# Nanobody design against a DUF2116 family Zn-ribbon protein

The target is a DUF2116 family Zn-ribbon domain-containing protein from Bacteroidota.

Target sequence: MDRKCPECGDVIHGREDKIFCSDQCRFQRHNRNKRRSEKTILDINKILRKNRRILQNLNPIGLTAVRREILTRQGFDFNFFTHQYVTQKGNYYYFCYEYGYAYAEKEKINVVTWQEYMNQQLVRYQITIDDPETNRP

Starting nanobody, numbered sequentially like the target: QVQLVESGGGLVQPGGSLRLSCVDSRSIISGYFNNWYRQAPGKERELVAALRIDGNTKYADSVKGRFTISRDNAKNTVYLQMRDLKPEDTAVYYCNLPSLDDIDNSPWGQGTQVTVSS

Folding the sequences together gives this model.
């Protein structure tokens, strides 16, 4: 009975323990499997990066409030963020990496750029997020 | 409740310098974003400079290189150092201290007049 390569379907020649017909087919199967297993990560990151860009463009000074509709019209997705920051008064900010948002009254969204002191809530994760702006006095 | 007092305005010739101050009489400025705005007669209030809680700064294009924002946390004072003043800098200057928890309720000062004679 001829053994067939699981990747290309060609007859396998050689040792009984040979699985693929060639190194090329072995590498192609490996790369295909890796690409499939990472697809969800890449798809979610695409959404997060779009959200990040929208927040960045809306907030050049580091703290502002905008109408929710402005975010929605640009395709912002409120279901996707990387982490939270909780203020001393208990208000939640949701961050897409270094740019964050919070719900405010009157259908507004507060938009903030990450501040270095907020890293105190990330110490347990051994993560440091940098302010994307040059720090000057 | 926070009360902000702007000072340091006045009449100055083109090319001159002024330093504006914003003093918080009853609160700590270091926990707030520190912004300077200005409003000329008949115009909308515009951002001049912003100092973030972590010390990062932003300036309007029209004042970059001429104005410097800073703060002294021990004195609860925010400064706007203005150099090379021009007639178009003539306005009432206001400070404003928003925080993450109270953007809509952030206080305004009374303002200080800056007049640059042409």
């Amino acid at each position: 009975m001829d053994r067939k390569c699981p990747e290309c379907g060609d007859v396998i020649h050689g040792r009984e323990d040979k699985i693929f017909c060639s190194d090329q087919c072995r590498f192609q199967r490996h790369n295909r499997n890796k690409r499939r297993s990472e697809k969800t990560i890449l798809d979610i990151n695409k959404i997060l990066r779009k959200n990040r860009r929208i927040l960045q463009n809306l907030n050049p000074i580091g703290l502002t409030a905008v109408r929710r509709e402005i975010l929605t019209r640009q395709g912002f997705d409120f279901n996707f963020f990387t982490h939270q920051y909780v203020t001393q008064k208990g208000n939640y900010y949701y961050f897409c990496y270094e740019y964050g948002y919070a719900y405010a009254e009157k259908e507004k969204i507060n938009v903030v750029t990450w501040q270095e002191y907020m890293n105190q809530q990330l110490v347990r994760y051994q993560i440091t997020i940098d302010d994307p702006e040059t720090n000057r006095p | 409740q926070v009360q902000l007092v702007e000072s340091g305005g006045g009449l100055v010739q083109p090319g001159g310098s002024l330093r504006l101050s914003c003093v918080d009489s009853r609160s700590i400025i270091s926990g707030y974003f520190n912004n300077w705005y200005r409003q000329a007669p008949g115009k909308e209030r515009e951002l001049v400079a912003a100092l973030r809680i972590d010390g990062n700064t932003k300036y309007a294009d029209s004042v970059k290189g001429r104005f410097t924002i800073s703060r002294d946390n021990a004195k609860n004072t925010v400064y706007l150092q203005m150099r090379d003043l021009k007639p178009e800098d003539t306005a009432v200057y206001y400070c404003n201290l928003p925080s993450l928890d109270d953007i809509d309720n952030s206080p305004w000062g009374q303002g200080t007049q800056v007049t640059v004679s042409s």

All structures and outcomes here are computed predictions, and none has been checked by experiment.

## Design 1: I53W and I103L

In the binder, CDR2 residue I53 rests against target Y117, and CDR3 residue I103 against target L63 and N110. With I53W and I103L together, the modelled interface deteriorates sharply. No reliable pose emerges. The bulky indole or the shifted branch point of leucine may fit poorly, but their effects cannot be separated.

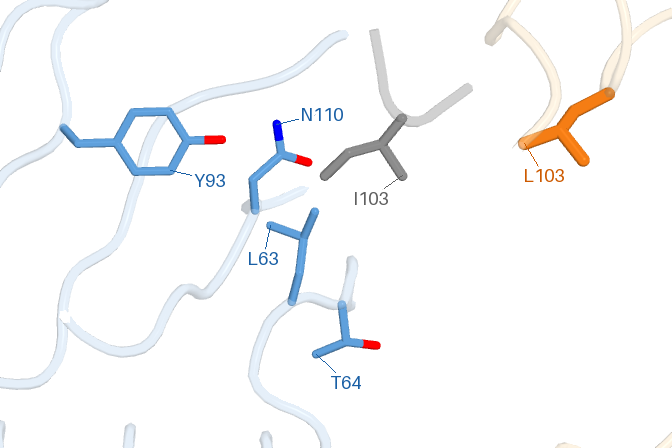
I103L laid onto the parent's pose near target L63, T64, Y93 and N110, with the old side chain gray, the new one orange and target residues blue. In every panel, a dashed line is a polar contact in that particular model; the text follows the consensus of the predictions, so the two can differ.

## Design 2: R52H and K58W

Both replacements remove a positive charge from CDR2. R52 hydrogen-bonds to the backbone of target P60 and I61, touches Q115 and forms a salt bridge with D131, while K58 pairs with target E133.

The modelled interface improves, and this design becomes the parent. H52 hydrogen-bonds to the target's I61 backbone and Q115 and touches G62, while W58 lies against target I61 and N135. Covering the hydrophobic I61 may be worth more than the salt bridges, though neither replacement can be credited alone.

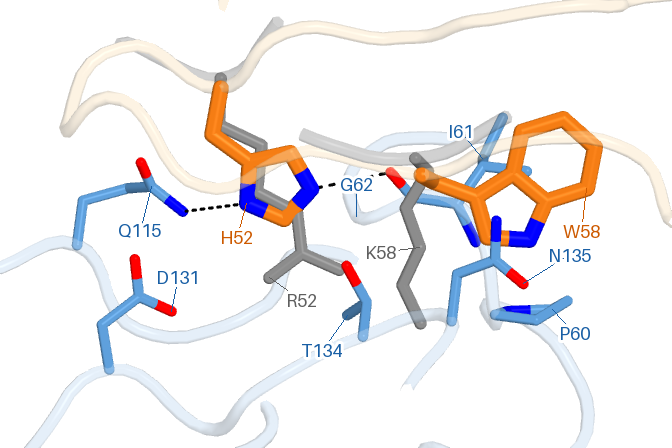
R52H and K58W with target P60, I61, G62, Q115, D131 and N135.

## Design 3: S99V and D102F

S99V and D102F make CDR3 more hydrophobic where S99 only grazes target L63 and D102 has no lasting partner. The modelled interface deteriorates badly, leaving no trustworthy pose. The parent's contacts do not explain this, though an altered loop shape is possible.

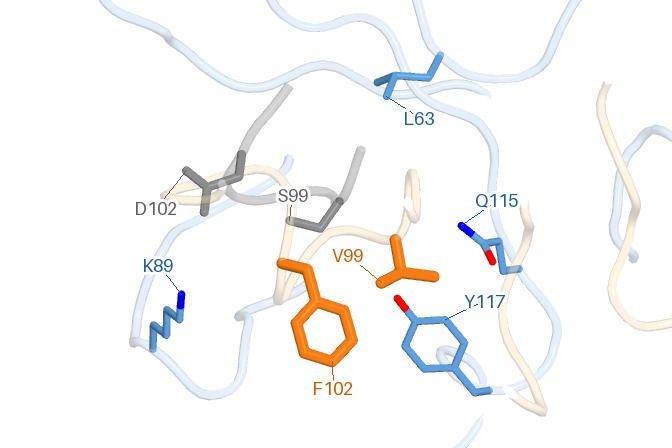
S99V and D102F with target L63, K89, Q115 and Y117.

## Design 4: D54H

D54 in CDR2 hydrogen-bonds through its backbone to target Q115, bonds to the backbone of target E116, and sits near the like charge of target D131. Replacing it with histidine causes a large deterioration, and the model cannot place the binder with confidence. The short aspartate's hydrogen-bond geometry probably matters more than the nearby repulsion.

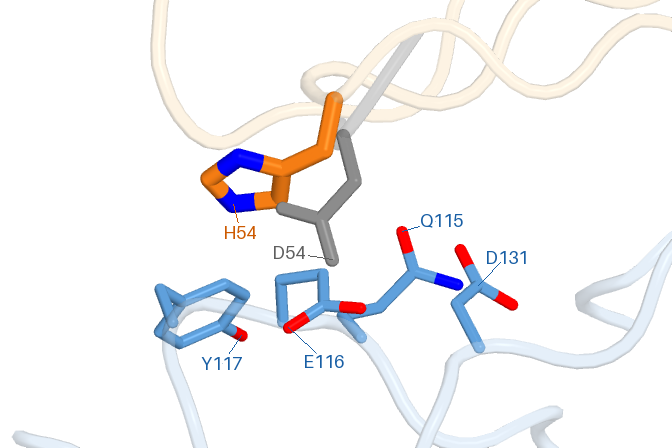
D54H laid onto the parent's pose beside target Q115, E116, Y117 and D131.

## Design 5: I103V

I103V removes one carbon from the CDR3 side chain lying against target L63, T64, A65 and N110. The modelled interface improves, and V103 is carried forward. Valine keeps the same partners, so the contacts offer no clear explanation. A smaller β-branched residue may sit more comfortably against these strands.

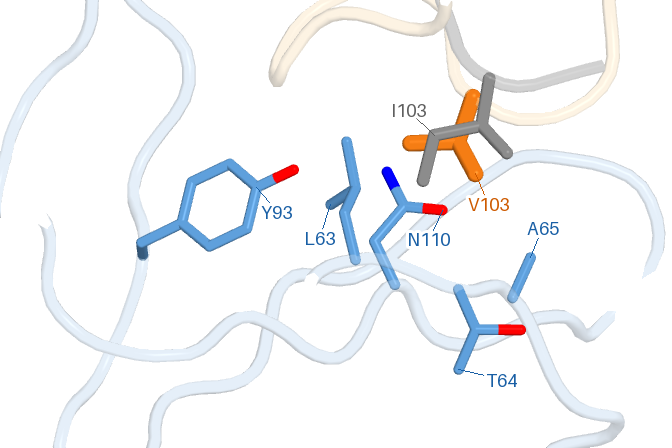
I103V with target L63, T64, A65, Y93 and N110.

## Design 6: H52T

In the parent, H52 hydrogen-bonds to the target's I61 backbone and D131, and touches G62 and Q115. Threonine here brings a large improvement in the modelled interface, giving a new parent.

T52 itself only brushes target I61, G62 and Q115. Binder A50 now reaches target I61, binder N56 gains contact with target E133 while losing some with D131, and binder F33 leaves target V112. A small, neutral polar residue may let the rest of CDR2 settle better.

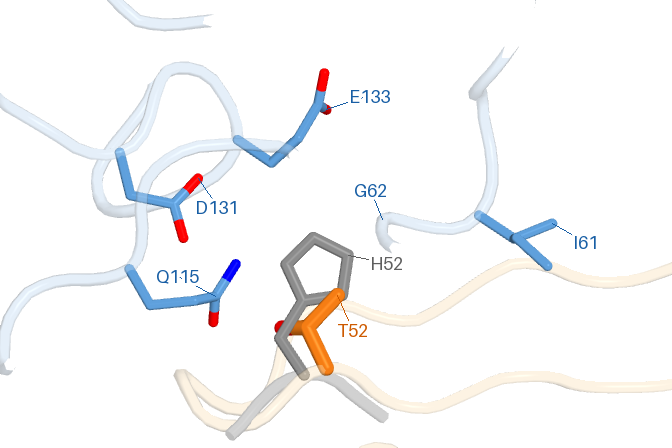
H52T with target I61, G62, Q115, D131 and E133.

## Design 7: D101E

D101E lengthens a CDR3 side chain that hydrogen-bonds to target T87 and N91 and touches K89. The modelled interface deteriorates markedly.

E101 bonds instead to target Y85, Y117 and the Q88 backbone. Despite some new CDR3 contacts, binder F33 and I53 lose interactions with target Q115, and framework residue L47 leaves target I61. The longer reach seems to draw the binder into a different fit.

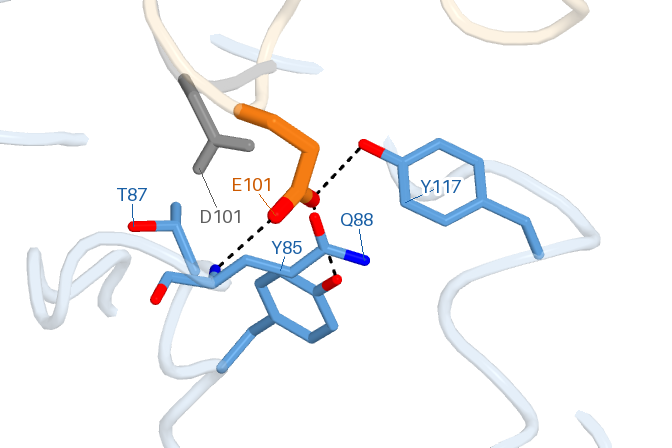
D101E, with the old binder laid onto the new pose, near target Y85, T87, Q88 and Y117.

## Design 8: A50K

A50, at the start of CDR2, sets its methyl group against target I61. With lysine in its place, the modelled interface deteriorates steeply. K50 still touches I61 and adds a hydrogen bond to its backbone, but binder W58 loses target P60. A long, charged side chain probably crowds this hydrophobic contact.

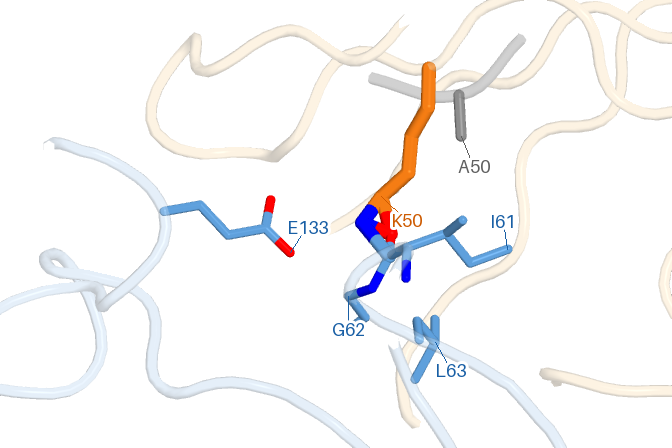
A50K with target I61, G62, L63 and E133.

## Design 9: T52I

T52I puts a larger, nonpolar side chain where threonine lightly meets target I61, G62 and Q115. A large deterioration of the modelled interface follows. I52 presses on I61 and G62, but binder D54 loses its backbone bond to target Q115, and binder V103 leaves target A65. The added bulk may displace more useful contacts.

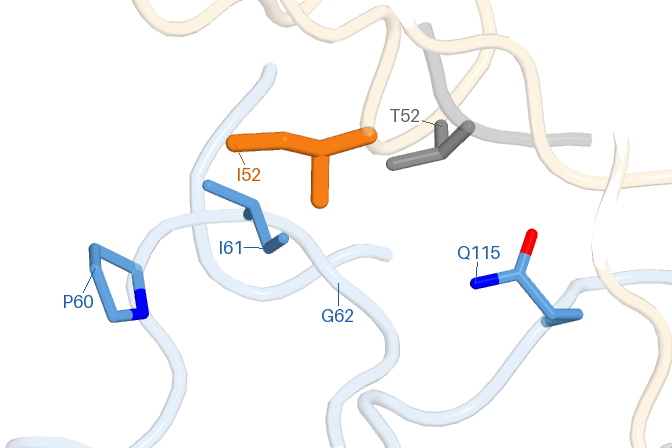
T52I with target P60, I61, G62 and Q115.

## Design 10: T52D

T52D introduces a negative charge at the same light contact with target I61, G62 and Q115. The modelled interface deteriorates heavily.

D52 hydrogen-bonds to Q115 but lies close to the acidic target D131. Binder I53 and D54 both lose their backbone bonds to Q115, and binder L100 trades target M118 for V112. Small size is apparently not enough, and charge repulsion may unsettle the loop.

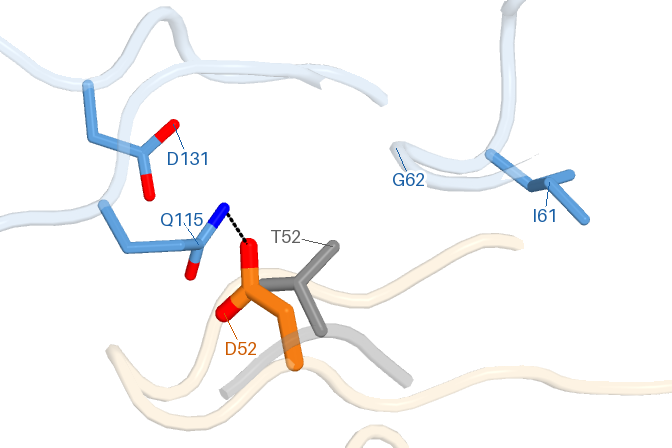
T52D with target I61, G62, Q115 and D131.

## Design 11: D104N

D104N neutralizes a CDR3 residue that forms a salt bridge with target K108. The modelled interface is essentially unchanged, and the parent is kept. N104 just skims target A65, which binder V103 no longer touches. The salt bridge seems to contribute little.

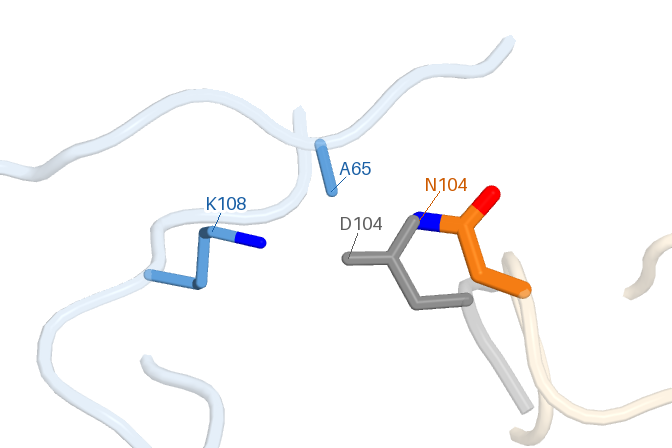
D104N with target A65 and K108.

## Design 12: D54E and L100K

D54E lengthens the CDR2 residue bonded to target Q115 and E116. L100K alters a CDR3 leucine nestled among target L63, Y85, T87, Y93 and M118, with a backbone bond to Y93.

Together they make the modelled interface deteriorate severely, and no dependable pose remains. Charge in a largely hydrophobic pocket is a plausible cause, as is disturbed hydrogen bonding at position 54.

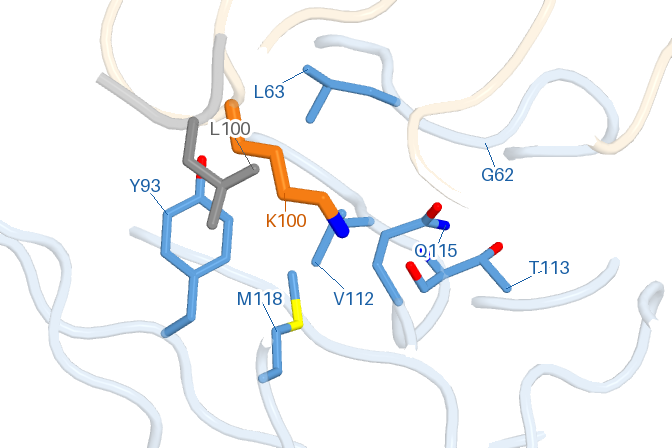
L100K laid onto the parent's pose among target L63, Y93, V112, Q115 and M118.

## Design 13: D104G

D104G removes the side chain that pairs with target K108. The modelled interface holds about level, so the parent stays. G104 has no persistent target contact, which again suggests that the salt bridge is dispensable.

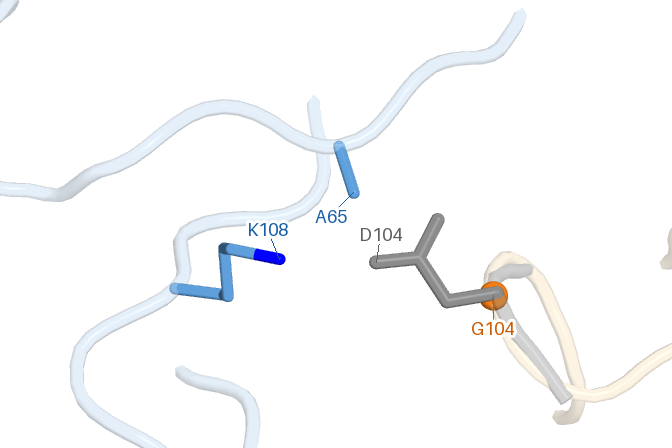
D104G with target A65 and K108.

## Design 14: T52L and W58K

T52L enlarges the residue lightly touching target I61, G62 and Q115, while W58K restores lysine where tryptophan covers target P60 and I61. The result is a strong deterioration of the modelled interface.

L52 meets target G62 and Q115. K58 keeps target P60 and regains the E133 salt bridge but leaves I61, and binder N56 bonds to the E133 backbone. Bulk at position 52, lost cover over I61, or both could be responsible.

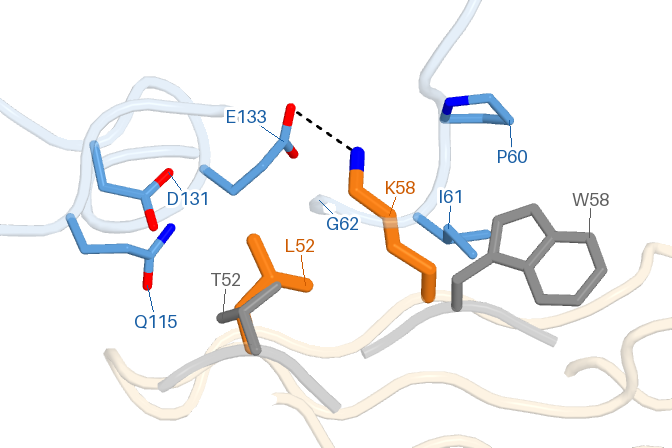
T52L and W58K with target P60, I61, G62, Q115 and E133.

## Design 15: I53V and D101N

I53V shortens a CDR2 residue that lies against target Q115 and Y117 and bonds through its backbone to Q115. D101N neutralizes the CDR3 aspartate bonded to target T87 and N91, beside K89.

The modelled interface deteriorates greatly, and the binder's placement becomes uncertain. Either reduced cover of Y117 or the loss of charge near K89 could account for it.

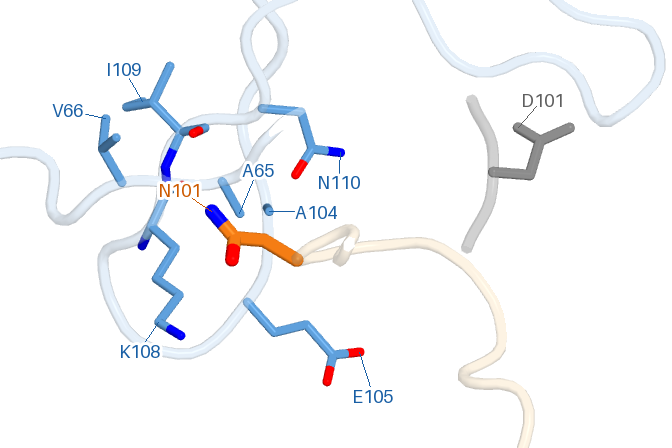
D101N laid onto the parent's pose, with target A65, V66, E105, K108 and N110.

## Design 16: N56S

N56 in CDR2 hydrogen-bonds to target D131 and T134 and touches E133. Serine makes little difference to the modelled interface and is not adopted. S56 keeps only the E133 contact, so those hydrogen bonds appear to add little.

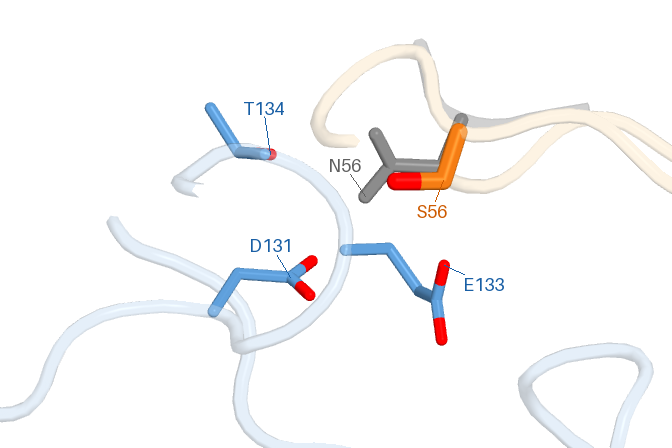
N56S with target D131, E133 and T134.

## Design 17: P98A

P98A removes the CDR3 proline ring that rests on target L63. The modelled interface stays much the same, and the parent is retained. A98 makes only faint contact with L63, and binder V103 loses target A65. Other binder residues still cover L63, which may explain the tolerance.

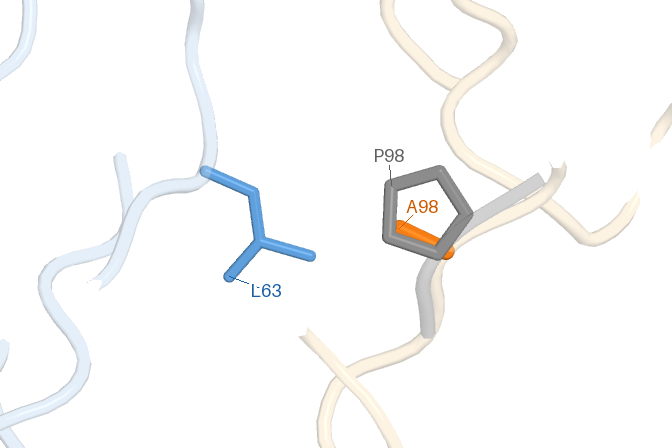
P98A with target L63.

## Best design

Design 6 is the best overall, carrying R52T, K58W and I103V relative to the start. Its modelled interface is greatly improved and is predicted with confidence.

Final sequence: QVQLVESGGGLVQPGGSLRLSCVDSRSIISGYFNNWYRQAPGKERELVAALTIDGNTWYADSVKGRFTISRDNAKNTVYLQMRDLKPEDTAVYYCNLPSLDDVDNSPWGQGTQVTVSS

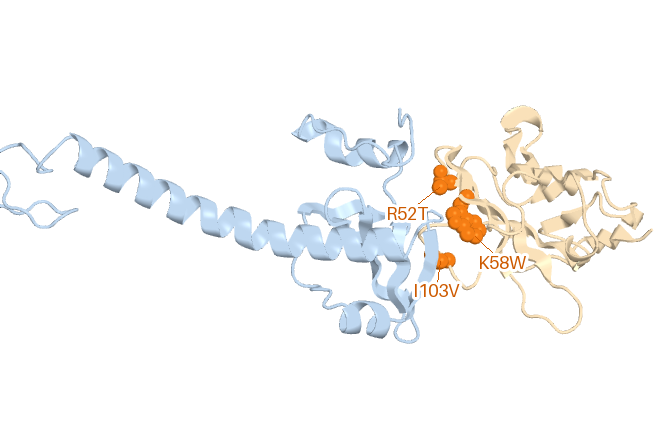
The final complex, with the target pale blue, the binder pale orange and side chains that differ from the start as orange spheres.

## What this target wants from a binder

The predictions favor nonpolar cover over the target's P60–L63 stretch, supplied by binder F33, L47, A50 and W58. They also favor hydrophobic CDR3 side chains against the target's strands: L100 beside Y85 and Y93, and a compact valine at 103. Support for W58 and L100 comes from contacts and paired replacements, while F33 and L47 are untested.

Binder position 52 does best with the small, neutral, polar threonine, which appears to leave I53 and D54 free to make backbone bonds to target Q115. Aspartate is preferred at 54, beside target E116, and at 101, beside target T87 and N91. Binder positions 56, 98 and 104 tolerate the replacements tried, without gain.

The models argue against lysine at 50, bulk or negative charge at 52, histidine at 54, glutamate at 101, and making 99 and 102 hydrophobic together. A new hydrogen bond or salt bridge is no sure gain in predicted binding, especially when it comes at the cost of contacts around target P60, I61 and Q115.